Fitting a nanobody to a SnoaL-like domain

The site on this SnoaL-like domain-containing protein posed a problem of mixed chemistry. Tryptophans, a phenylalanine and methionines offered greasy surface to bury, but among them lay glutamates and loop backbone, polar groups that are costly to take out of water without supplying a partner. A binder had to accommodate both.

The target sequence was: MELKDIANTLVDACRTQGETELLANHYHPDAVSVEAADYSGMGRETTGVEGIRGKHAWWNDTFEVHGGDVQGPFLHGNDRFAVIFKIECTEKATGERMDMTEVAIYTVADGKIVREEFFGTG

The starting nanobody was: EVQLVESGGGVVQPGGSLRLSCAASGFPFSKYPMAWYRQAAGIERELIASILPDGEAKYVDSVKGRFTISRDNSENTMYLQMNSLRAEDTGLYYCARLHFYRVRFRYWGQGTLVTVSS

Modelled complex:
């Protein structure tokens, strides 16, 4: 897939809750995810699509998303794109409501996402 | 309401040991990463040890081999066993509830004071 096609696929998946298929079909198995901060105390990086899937599972079990926005993709060269996420959510355990903005930069190689790095305003 | 209550701090001589406890309530403890931070006078809190729900742990180099973080998910309690204590370990020790990703919102306890002096 060309960069534009992967970038549009990712944005569409994020808008339609298609992340399971996105990770299965469009992520390299060894893809690296880098968080904006060391949230878990285990470091900022997660290596491998299985670990990324685990983070998504934890998020879905712990938070309820009410709304938000996906802006992009913003293409760069032939191998990177950015997306802006706005997320309106509630933590299920506490009822605490949050609004967040997150910028993601994706790197593509051989038609697959090999790196995602997040930047938050936090 | 999330509550984290630290205990077990005190005064100890260099080379001594202490065991800290953090009693947690108001959330499903077994699903959340937890951590110990410490704060010496005049500096920012520093992460010293963290632990995942399954018990996997990470330590900063200055405490590795001397401190052991653990958790008992059935008792909603996290522990920090501190051995071979040094003067530079003096500080206020905080229990923290963390998140796996995306959310910076941390919950903190009130802290328990550890003083290492001869």
């Amino acid at each position: 897939m060309e960069l534009k096609d992967i970038a549009n696929t990712l944005v569409d998946a994020c808008r339609t809750q298609g992340e399971t298929e996105l990770l299965a079909n469009h992520y390299h198995p060894d893809a690296v995810s880098v968080e904006a901060a060391d949230y878990s105390g285990m470091g900022r990086e997660t290596t491998g699509v299985e670990g990324i899937r685990g983070k998504h599972a934890w998020w879905n079990d712990t938070f309820e998303v009410h709304g938000g926005d996906v802006q992009g993709p913003f293409l760069h060269g032939n191998d990177r794109f950015a997306v802006i996420f706005k997320i309106e959510c509630t933590e299920k355990a506490t009822g605490e409501r949050m609004d967040m903005t997150e910028v993601a930069i994706y790197t593509v190689a051989d038609g697959k996402i090999v790196r995602e790095e997040f930047f938050g305003t936090g | 309401e999330v509550q984290l209550v630290e205990s077990g701090g005190g005064v100890v001589q260099p080379g001594g040991s202490l065991r800290l406890s953090c009693a947690a309530s108001g959330f499903p403890f077994s699903k959340y990463p937890m951590a110990w931070y410490r704060q010496a006078a005049g500096i920012e809190r520093e992460l010293i040890a963290s632990i995942l729900p399954d018990g996997e742990a990470k330590y900063v180099d200055s405490v590795k081999g001397r401190f052991t973080i653990s958790r008992d998910n059935s008792e909603n309690t996290m522990y920090l066993q501190m051995n071979s204590l040094r003067a530079e370990d003096t500080g206020l020790y905080y229990c923290a509830r963390l998140h796996f990703y995306r959310v910076r919102f941390r919950y903190w306890g009130q802290g328990t004071l550890v003083t290492v002096s001869s």

All structures and effects on binding described here came from computation rather than experiment. Residues are numbered sequentially along each chain, without an antibody numbering scheme.

At the start, the nanobody's third binding loop, CDR3, lay against target Trp58 and Trp59 on a helix and Phe63, Met98 and Met100 on nearby strands. CDR1 also touched the helix, while CDR2 met the target loop at Gly41 and Met42. Each variant was made from the best design so far, the incumbent, and compared with it.

The first swap was R104S, and predicted affinity for the target improved. In CDR3, Arg104 had rested against target Tyr39, which the serine only grazed. No new contact explained the gain, although a long, flexible, charged side chain may have cost more to hold in place than it returned. The variant became the incumbent.

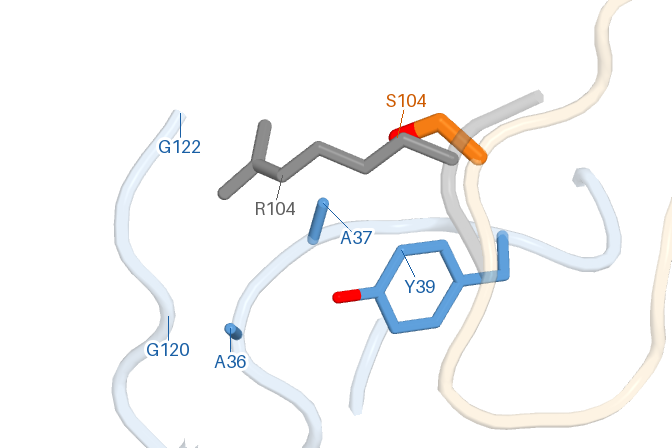
R104S beside target Tyr39, with the old side chain in gray, the new one in orange and target residues in blue. In every panel, a dashed line is a polar contact in that particular model; the discussion ignores those that don't recur across predictions.

The modelled grip of the Y101W variant neither tightened nor loosened. Tryptophan at this CDR3 position kept the tyrosine's contacts with target Glu35, Lys55, His56, Trp58 and Trp59, and added a hydrogen bond to Glu35. Such a bond replaces bonds to water, which may be why it brought no clear benefit. Tyr101 stayed.

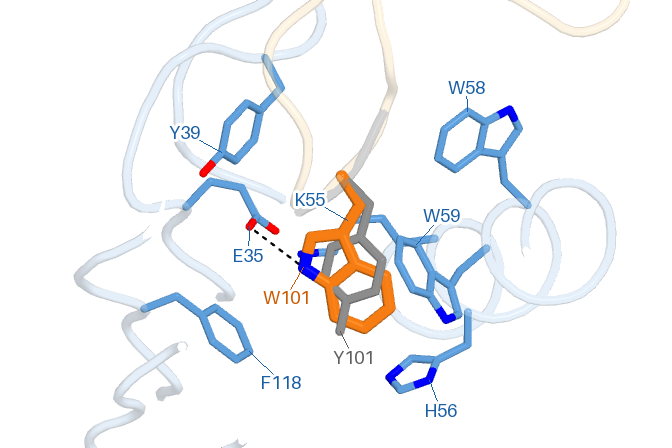
Y101W among target Glu35, Lys55, His56, Trp58 and Trp59.

Predicted affinity after V103F stood below that of the incumbent. Binder Val103 had nestled among target Trp59, Phe63, Met98 and Met100, whereas phenylalanine reached only the methionines. Binder Tyr32 and Tyr101 also lost contacts, though Phe100 gained one with target Ser40. The ring was probably too bulky for the valine's niche and shifted its neighbors, and it was not kept.

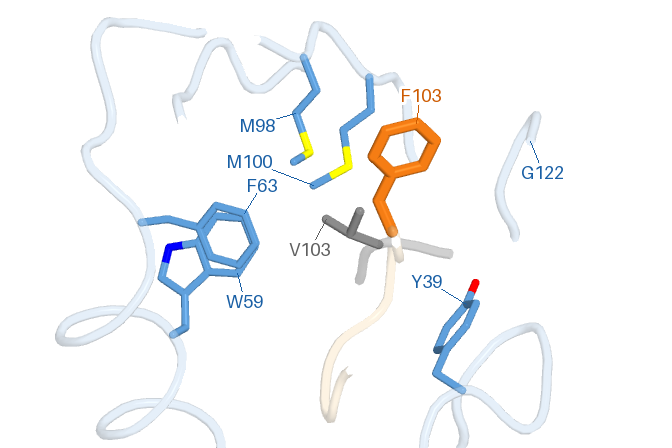
V103F with target Trp59, Phe63, Met98 and Met100.

Once A57T+H99M was made, the computed interaction was strengthened. Position 57 in CDR2 hardly reached target Met42 before or after. In CDR3, methionine kept the histidine's backbone hydrogen bond to target Ser40 and its contact with Trp58, while binder Pro28 came against target Ala93. A flexible, nonpolar chain might suit the neighboring tryptophan better than histidine did, but neither swap was tested alone. Both were carried forward.

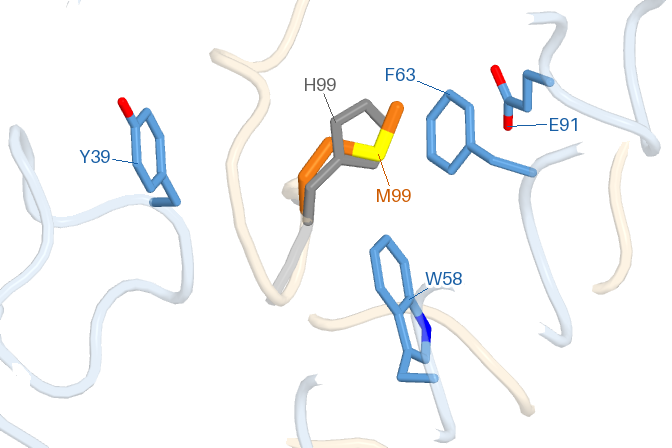
H99M with target Tyr39, Trp58, Phe63 and Glu91.

With R97L, predicted affinity worsened greatly. Binder Arg97, at the base of CDR3, had formed a salt bridge with target Glu91, for which leucine could supply neither charge nor hydrogen bonds. The variant could not be placed reliably on the target, so its contacts were unknown, but the result suggested that the bridge was an anchor. The arginine was retained.

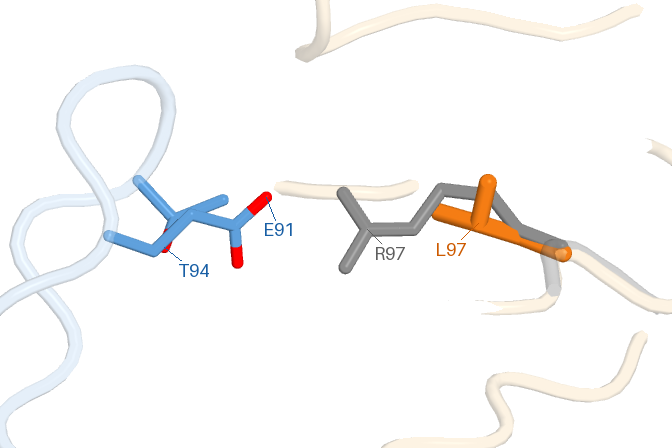
R97L, laid onto the earlier design's pose, near target Glu91 and Thr94.

The modelled grip of the R102I variant loosened. In CDR3, Arg102 had done two jobs, lying against target Trp59 and Ile87 while pairing its charge with target Glu102. Isoleucine touched target Trp59, Met100 and Glu102 but made no salt bridge. It probably left the carboxylate beside a greasy group with no compensation, and the swap was dropped.

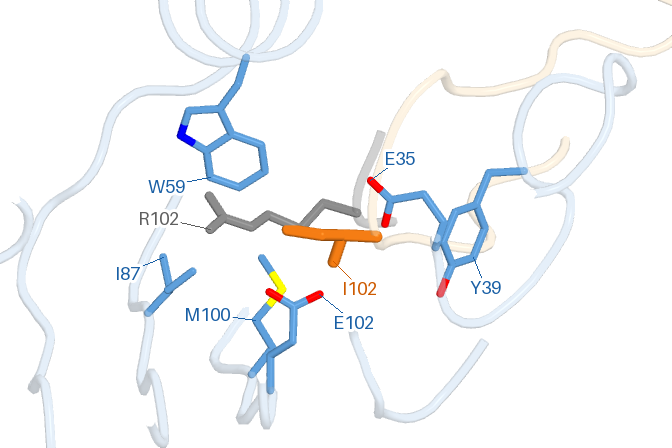
R102I with target Trp59, Ile87, Met100 and Glu102.

Expected affinity after G26V stood about level with that of the incumbent. This CDR1 position lay at the rim of the interface, where glycine and valine alike only brushed target Ala93. The added carbons apparently had little to bury themselves against, and Gly26 remained.

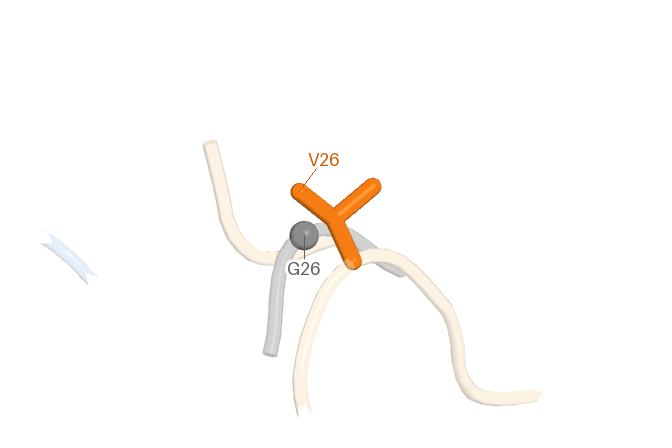
G26V, with no target residue near enough to be drawn.

Once P33S+R102Y was made, the predicted interaction was severely undermined. Pro33 in CDR1 had rested on target Ser40, and binder Arg102 had held the salt bridge to target Glu102. No trustworthy arrangement of the new complex emerged. Losing the charge, losing the proline's rigidity, or both could have been responsible, and neither swap was kept.

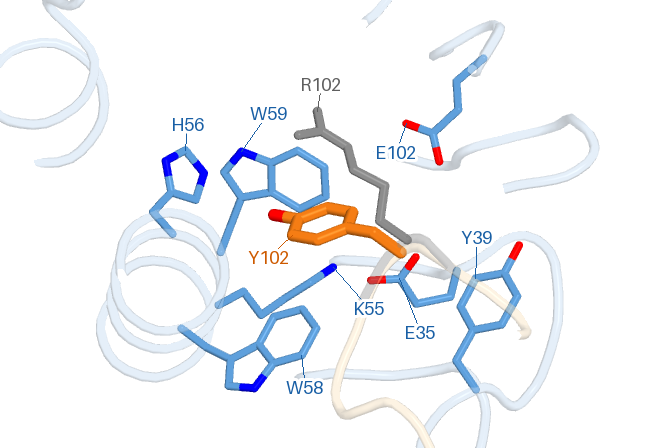
R102Y in the P33S+R102Y variant, with target Glu35, Trp58, Trp59 and Glu102.

Next came M99I, and computed affinity worsened. Isoleucine preserved the backbone bond to target Ser40 and the contact with Trp58, but binder Val103 lost touch with target Trp59. Unlike methionine, isoleucine branches right beside the backbone, so it may have nudged CDR3 out of its preferred shape. Met99 stayed.

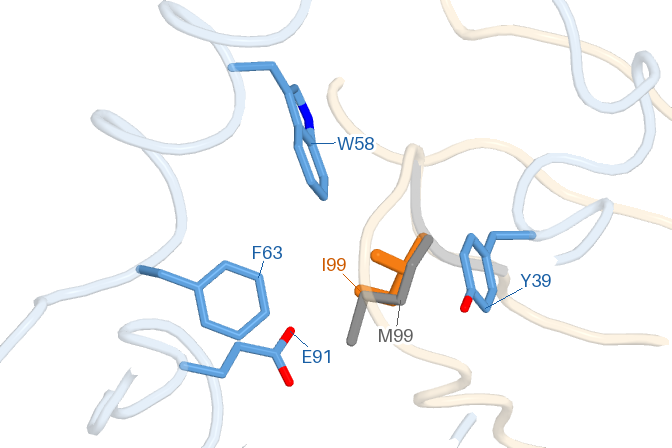
M99I with target Tyr39, Trp58, Phe63 and Glu91.

The G26D+R106Y variant had a looser predicted grip. Aspartate at binder position 26 remained at the fringe of target Ala93. In CDR3, Arg106 had formed a salt bridge with target Glu96, whereas tyrosine merely skimmed target Asp38 and Tyr39. The lost bridge was a plausible cause, but so was a new negative charge near an acidic target, and the pair was discarded without the two being separated.

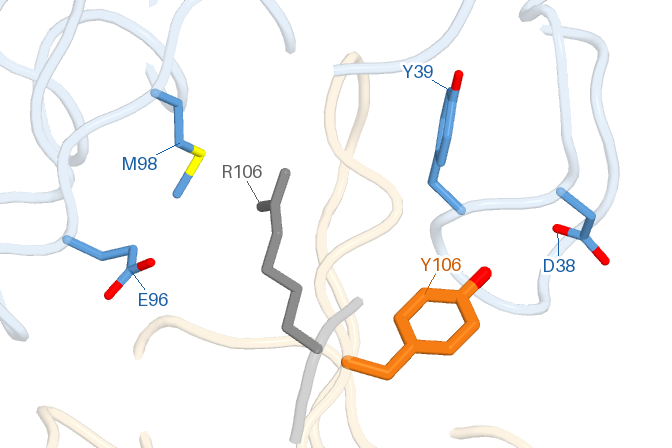
R106Y with target Asp38, Tyr39, Glu96 and Met98.

Predicted affinity after F100L stood above that of the incumbent. Both side chains at this CDR3 position lay against target Trp58, and the gains appeared elsewhere: binder Met99 now touched target Glu91, and binder Phe105 reached target Phe63. The smaller leucine seemed to let the rest of the loop settle closer. It joined R104S, A57T and H99M in the incumbent.

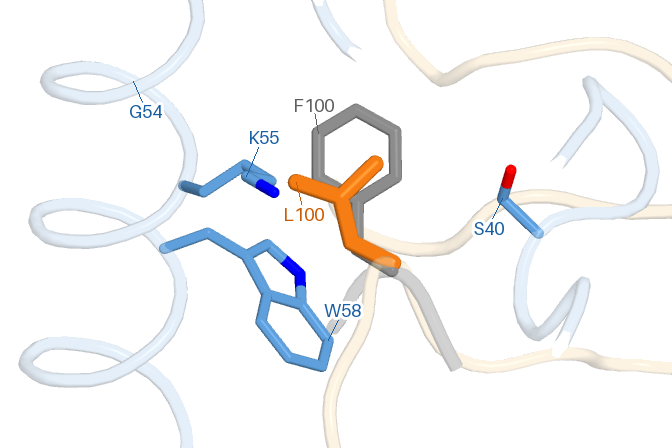
F100L with target Ser40, Gly54, Lys55 and Trp58.

Once V103G was made, the modelled interaction was weakened. The valine's packing with target Trp59, Phe63 and Met98 gave way to glancing contact with Tyr39 and Met98, and neighboring CDR3 contacts rearranged. Glycine probably left a hollow and made the loop floppier. Taken with V103F, this suggested a niche sized for a small hydrophobic side chain, and Val103 was kept.

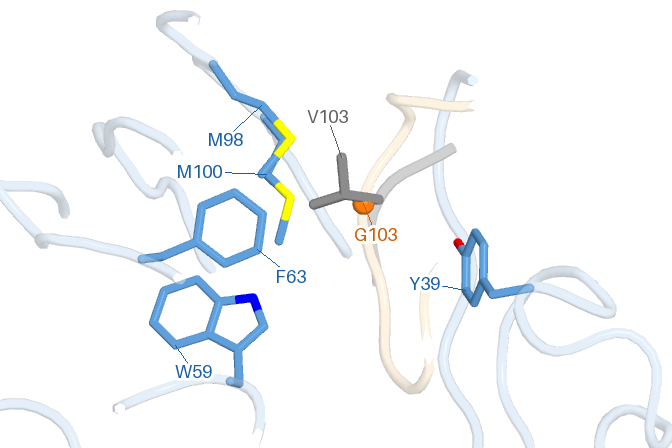
V103G with target Tyr39, Trp59, Phe63 and Met98.

With M99G+L100P, predicted affinity fell sharply. Glycine kept the backbone bond to target Ser40 but gave up the methionine's packing against target Trp58, Phe63 and Glu91. Proline still touched Trp58, while binder Ser104 parted from target Tyr39. The pair removed a well-packed side chain and constrained the adjacent backbone at once, so the blame could not be divided from this variant alone. The incumbent stood.

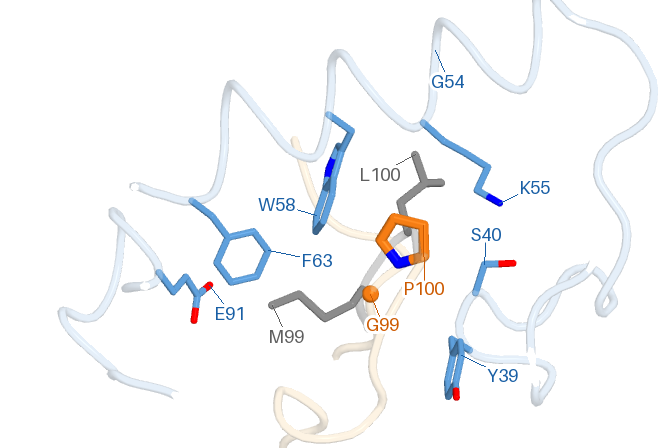
M99G+L100P with target Ser40, Trp58, Phe63 and Glu91.

The computed grip of the S50I variant loosened greatly. Ser50 in CDR2 had hydrogen-bonded to the backbone of target Gly41. Isoleucine touched Gly41 and Met42 but had no hydroxyl to offer. Binder Lys58 and Arg102 found new hydrogen bonds, while binder Tyr32, Leu47 and Met99 lost packing. A small polar residue apparently suited this close approach to the target loop, and the serine stayed.

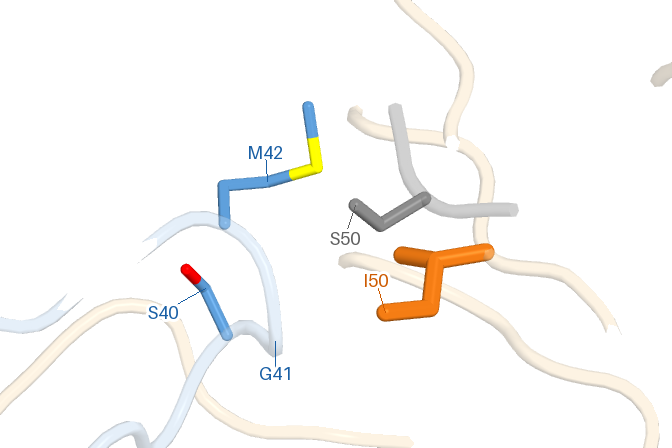
S50I beside target Ser40, Gly41 and Met42.

Predicted affinity after F105W was roughly level with the incumbent's. The larger CDR3 ring kept target Phe63, Glu96 and Met98 and exchanged Glu91 for the target's Arg97. Meanwhile binder Tyr107 lost its hydrogen bond to target Glu96, and binder Met99 its contact with Glu91. Gains and losses seemed to cancel, and Phe105 remained.

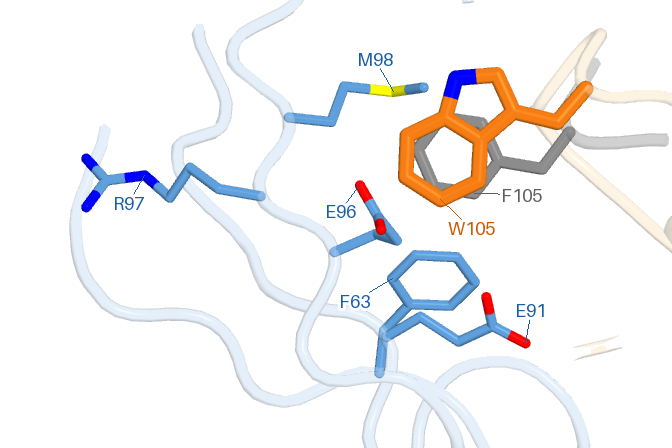
F105W with target Phe63, Glu91, Glu96, Arg97 and Met98.

Once L100P was made alone, the modelled interaction was undermined. Proline still met target Trp58, and the backbone of binder Arg102 gained a bond to target Glu35, but binder Tyr32, Leu47 and Met99 each lost a contact. The ring's restraint on the backbone may have altered how the nanobody sat. The loss was smaller than with M99G+L100P, implying that the glycine had done additional harm there. Leu100 was retained.

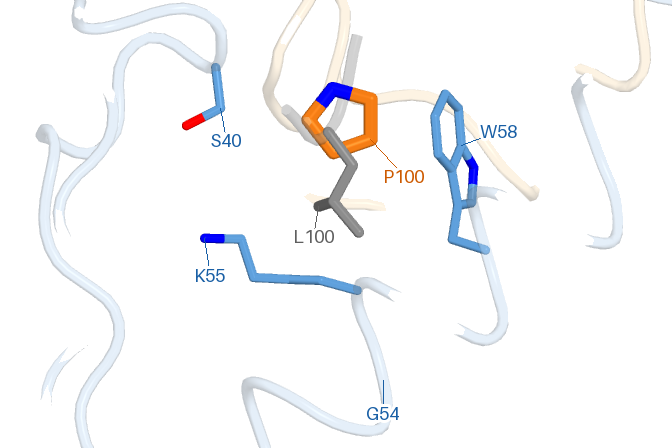
L100P with target Ser40, Gly54, Lys55 and Trp58.

With M99Y, expected affinity was about maintained. Tyrosine reproduced the methionine's contacts and added a hydrogen bond to target Glu91. Binder Arg106 gained a salt bridge to target Glu96, but binder Pro33, Ser104 and Phe105 lost packing. Position 99 evidently had room for a ring, which supported shape over size as the trouble with isoleucine. Met99 stayed.

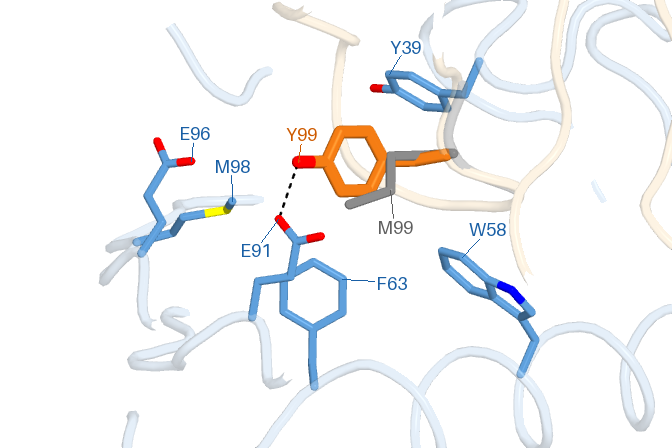
M99Y with target Trp58, Phe63, Glu91 and Glu96.

The predicted grip of the R102Y variant loosened. Tyrosine abandoned target Ile87, Met100 and the salt bridge with Glu102, lying instead against target Lys55, Trp58, Trp59 and Phe118, with a backbone bond to Glu35. Binder Lys31 and Tyr32 lost contacts with the helix. As with isoleucine, packing seemed unable to replace the charge pair, and Arg102 was kept. The larger loss with P33S+R102Y suggested that P33S had contributed to that result.

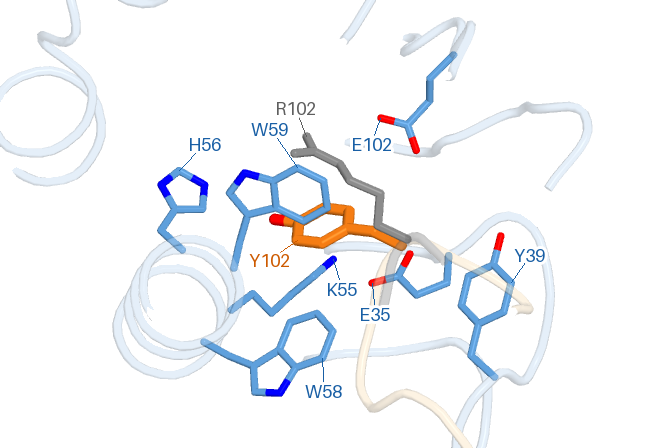
R102Y alone, with target Glu35, Lys55, Trp58, Trp59 and Glu102.

The best design overall therefore carried A57T+H99M+F100L+R104S. It was predicted to bind far better than the starting nanobody, and its interface was modelled with confidence.

Its sequence was: EVQLVESGGGVVQPGGSLRLSCAASGFPFSKYPMAWYRQAAGIERELIASILPDGETKYVDSVKGRFTISRDNSENTMYLQMNSLRAEDTGLYYCARLMLYRVSFRYWGQGTLVTVSS

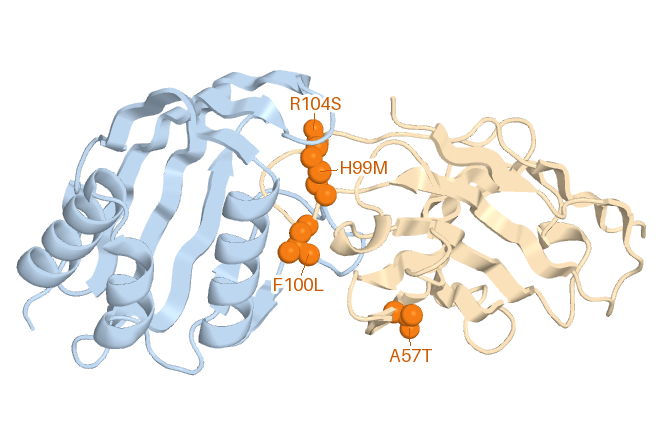
The whole final complex, with the target in pale blue, the binder in pale orange and side chains that differ from the start as orange spheres.

The predictions favored a binder that answered the target's polar groups directly: arginine at binder position 97 for target Glu91, arginine at 102 for target Glu102, and a small hydrogen-bonding serine at 50 for the backbone of target Gly41. Between these anchors, they favored closely fitted hydrophobic side chains in CDR3, with methionine or tyrosine at 99, leucine at 100 against target Trp58, and valine at 103 against target Trp59, Phe63 and Met98. Either aromatic residue tried served at binder positions 101 and 105, serine was preferred to arginine at 104, and proline at 33 appeared worth keeping.

The predictions disfavored removing either anchoring arginine, placing a bulky nonpolar group at 50, putting isoleucine or probably glycine at 99, introducing proline at 100, and making 103 much larger or smaller. Where the binder already fitted, a bigger ring or an extra hydrogen bond brought no clear predicted gain.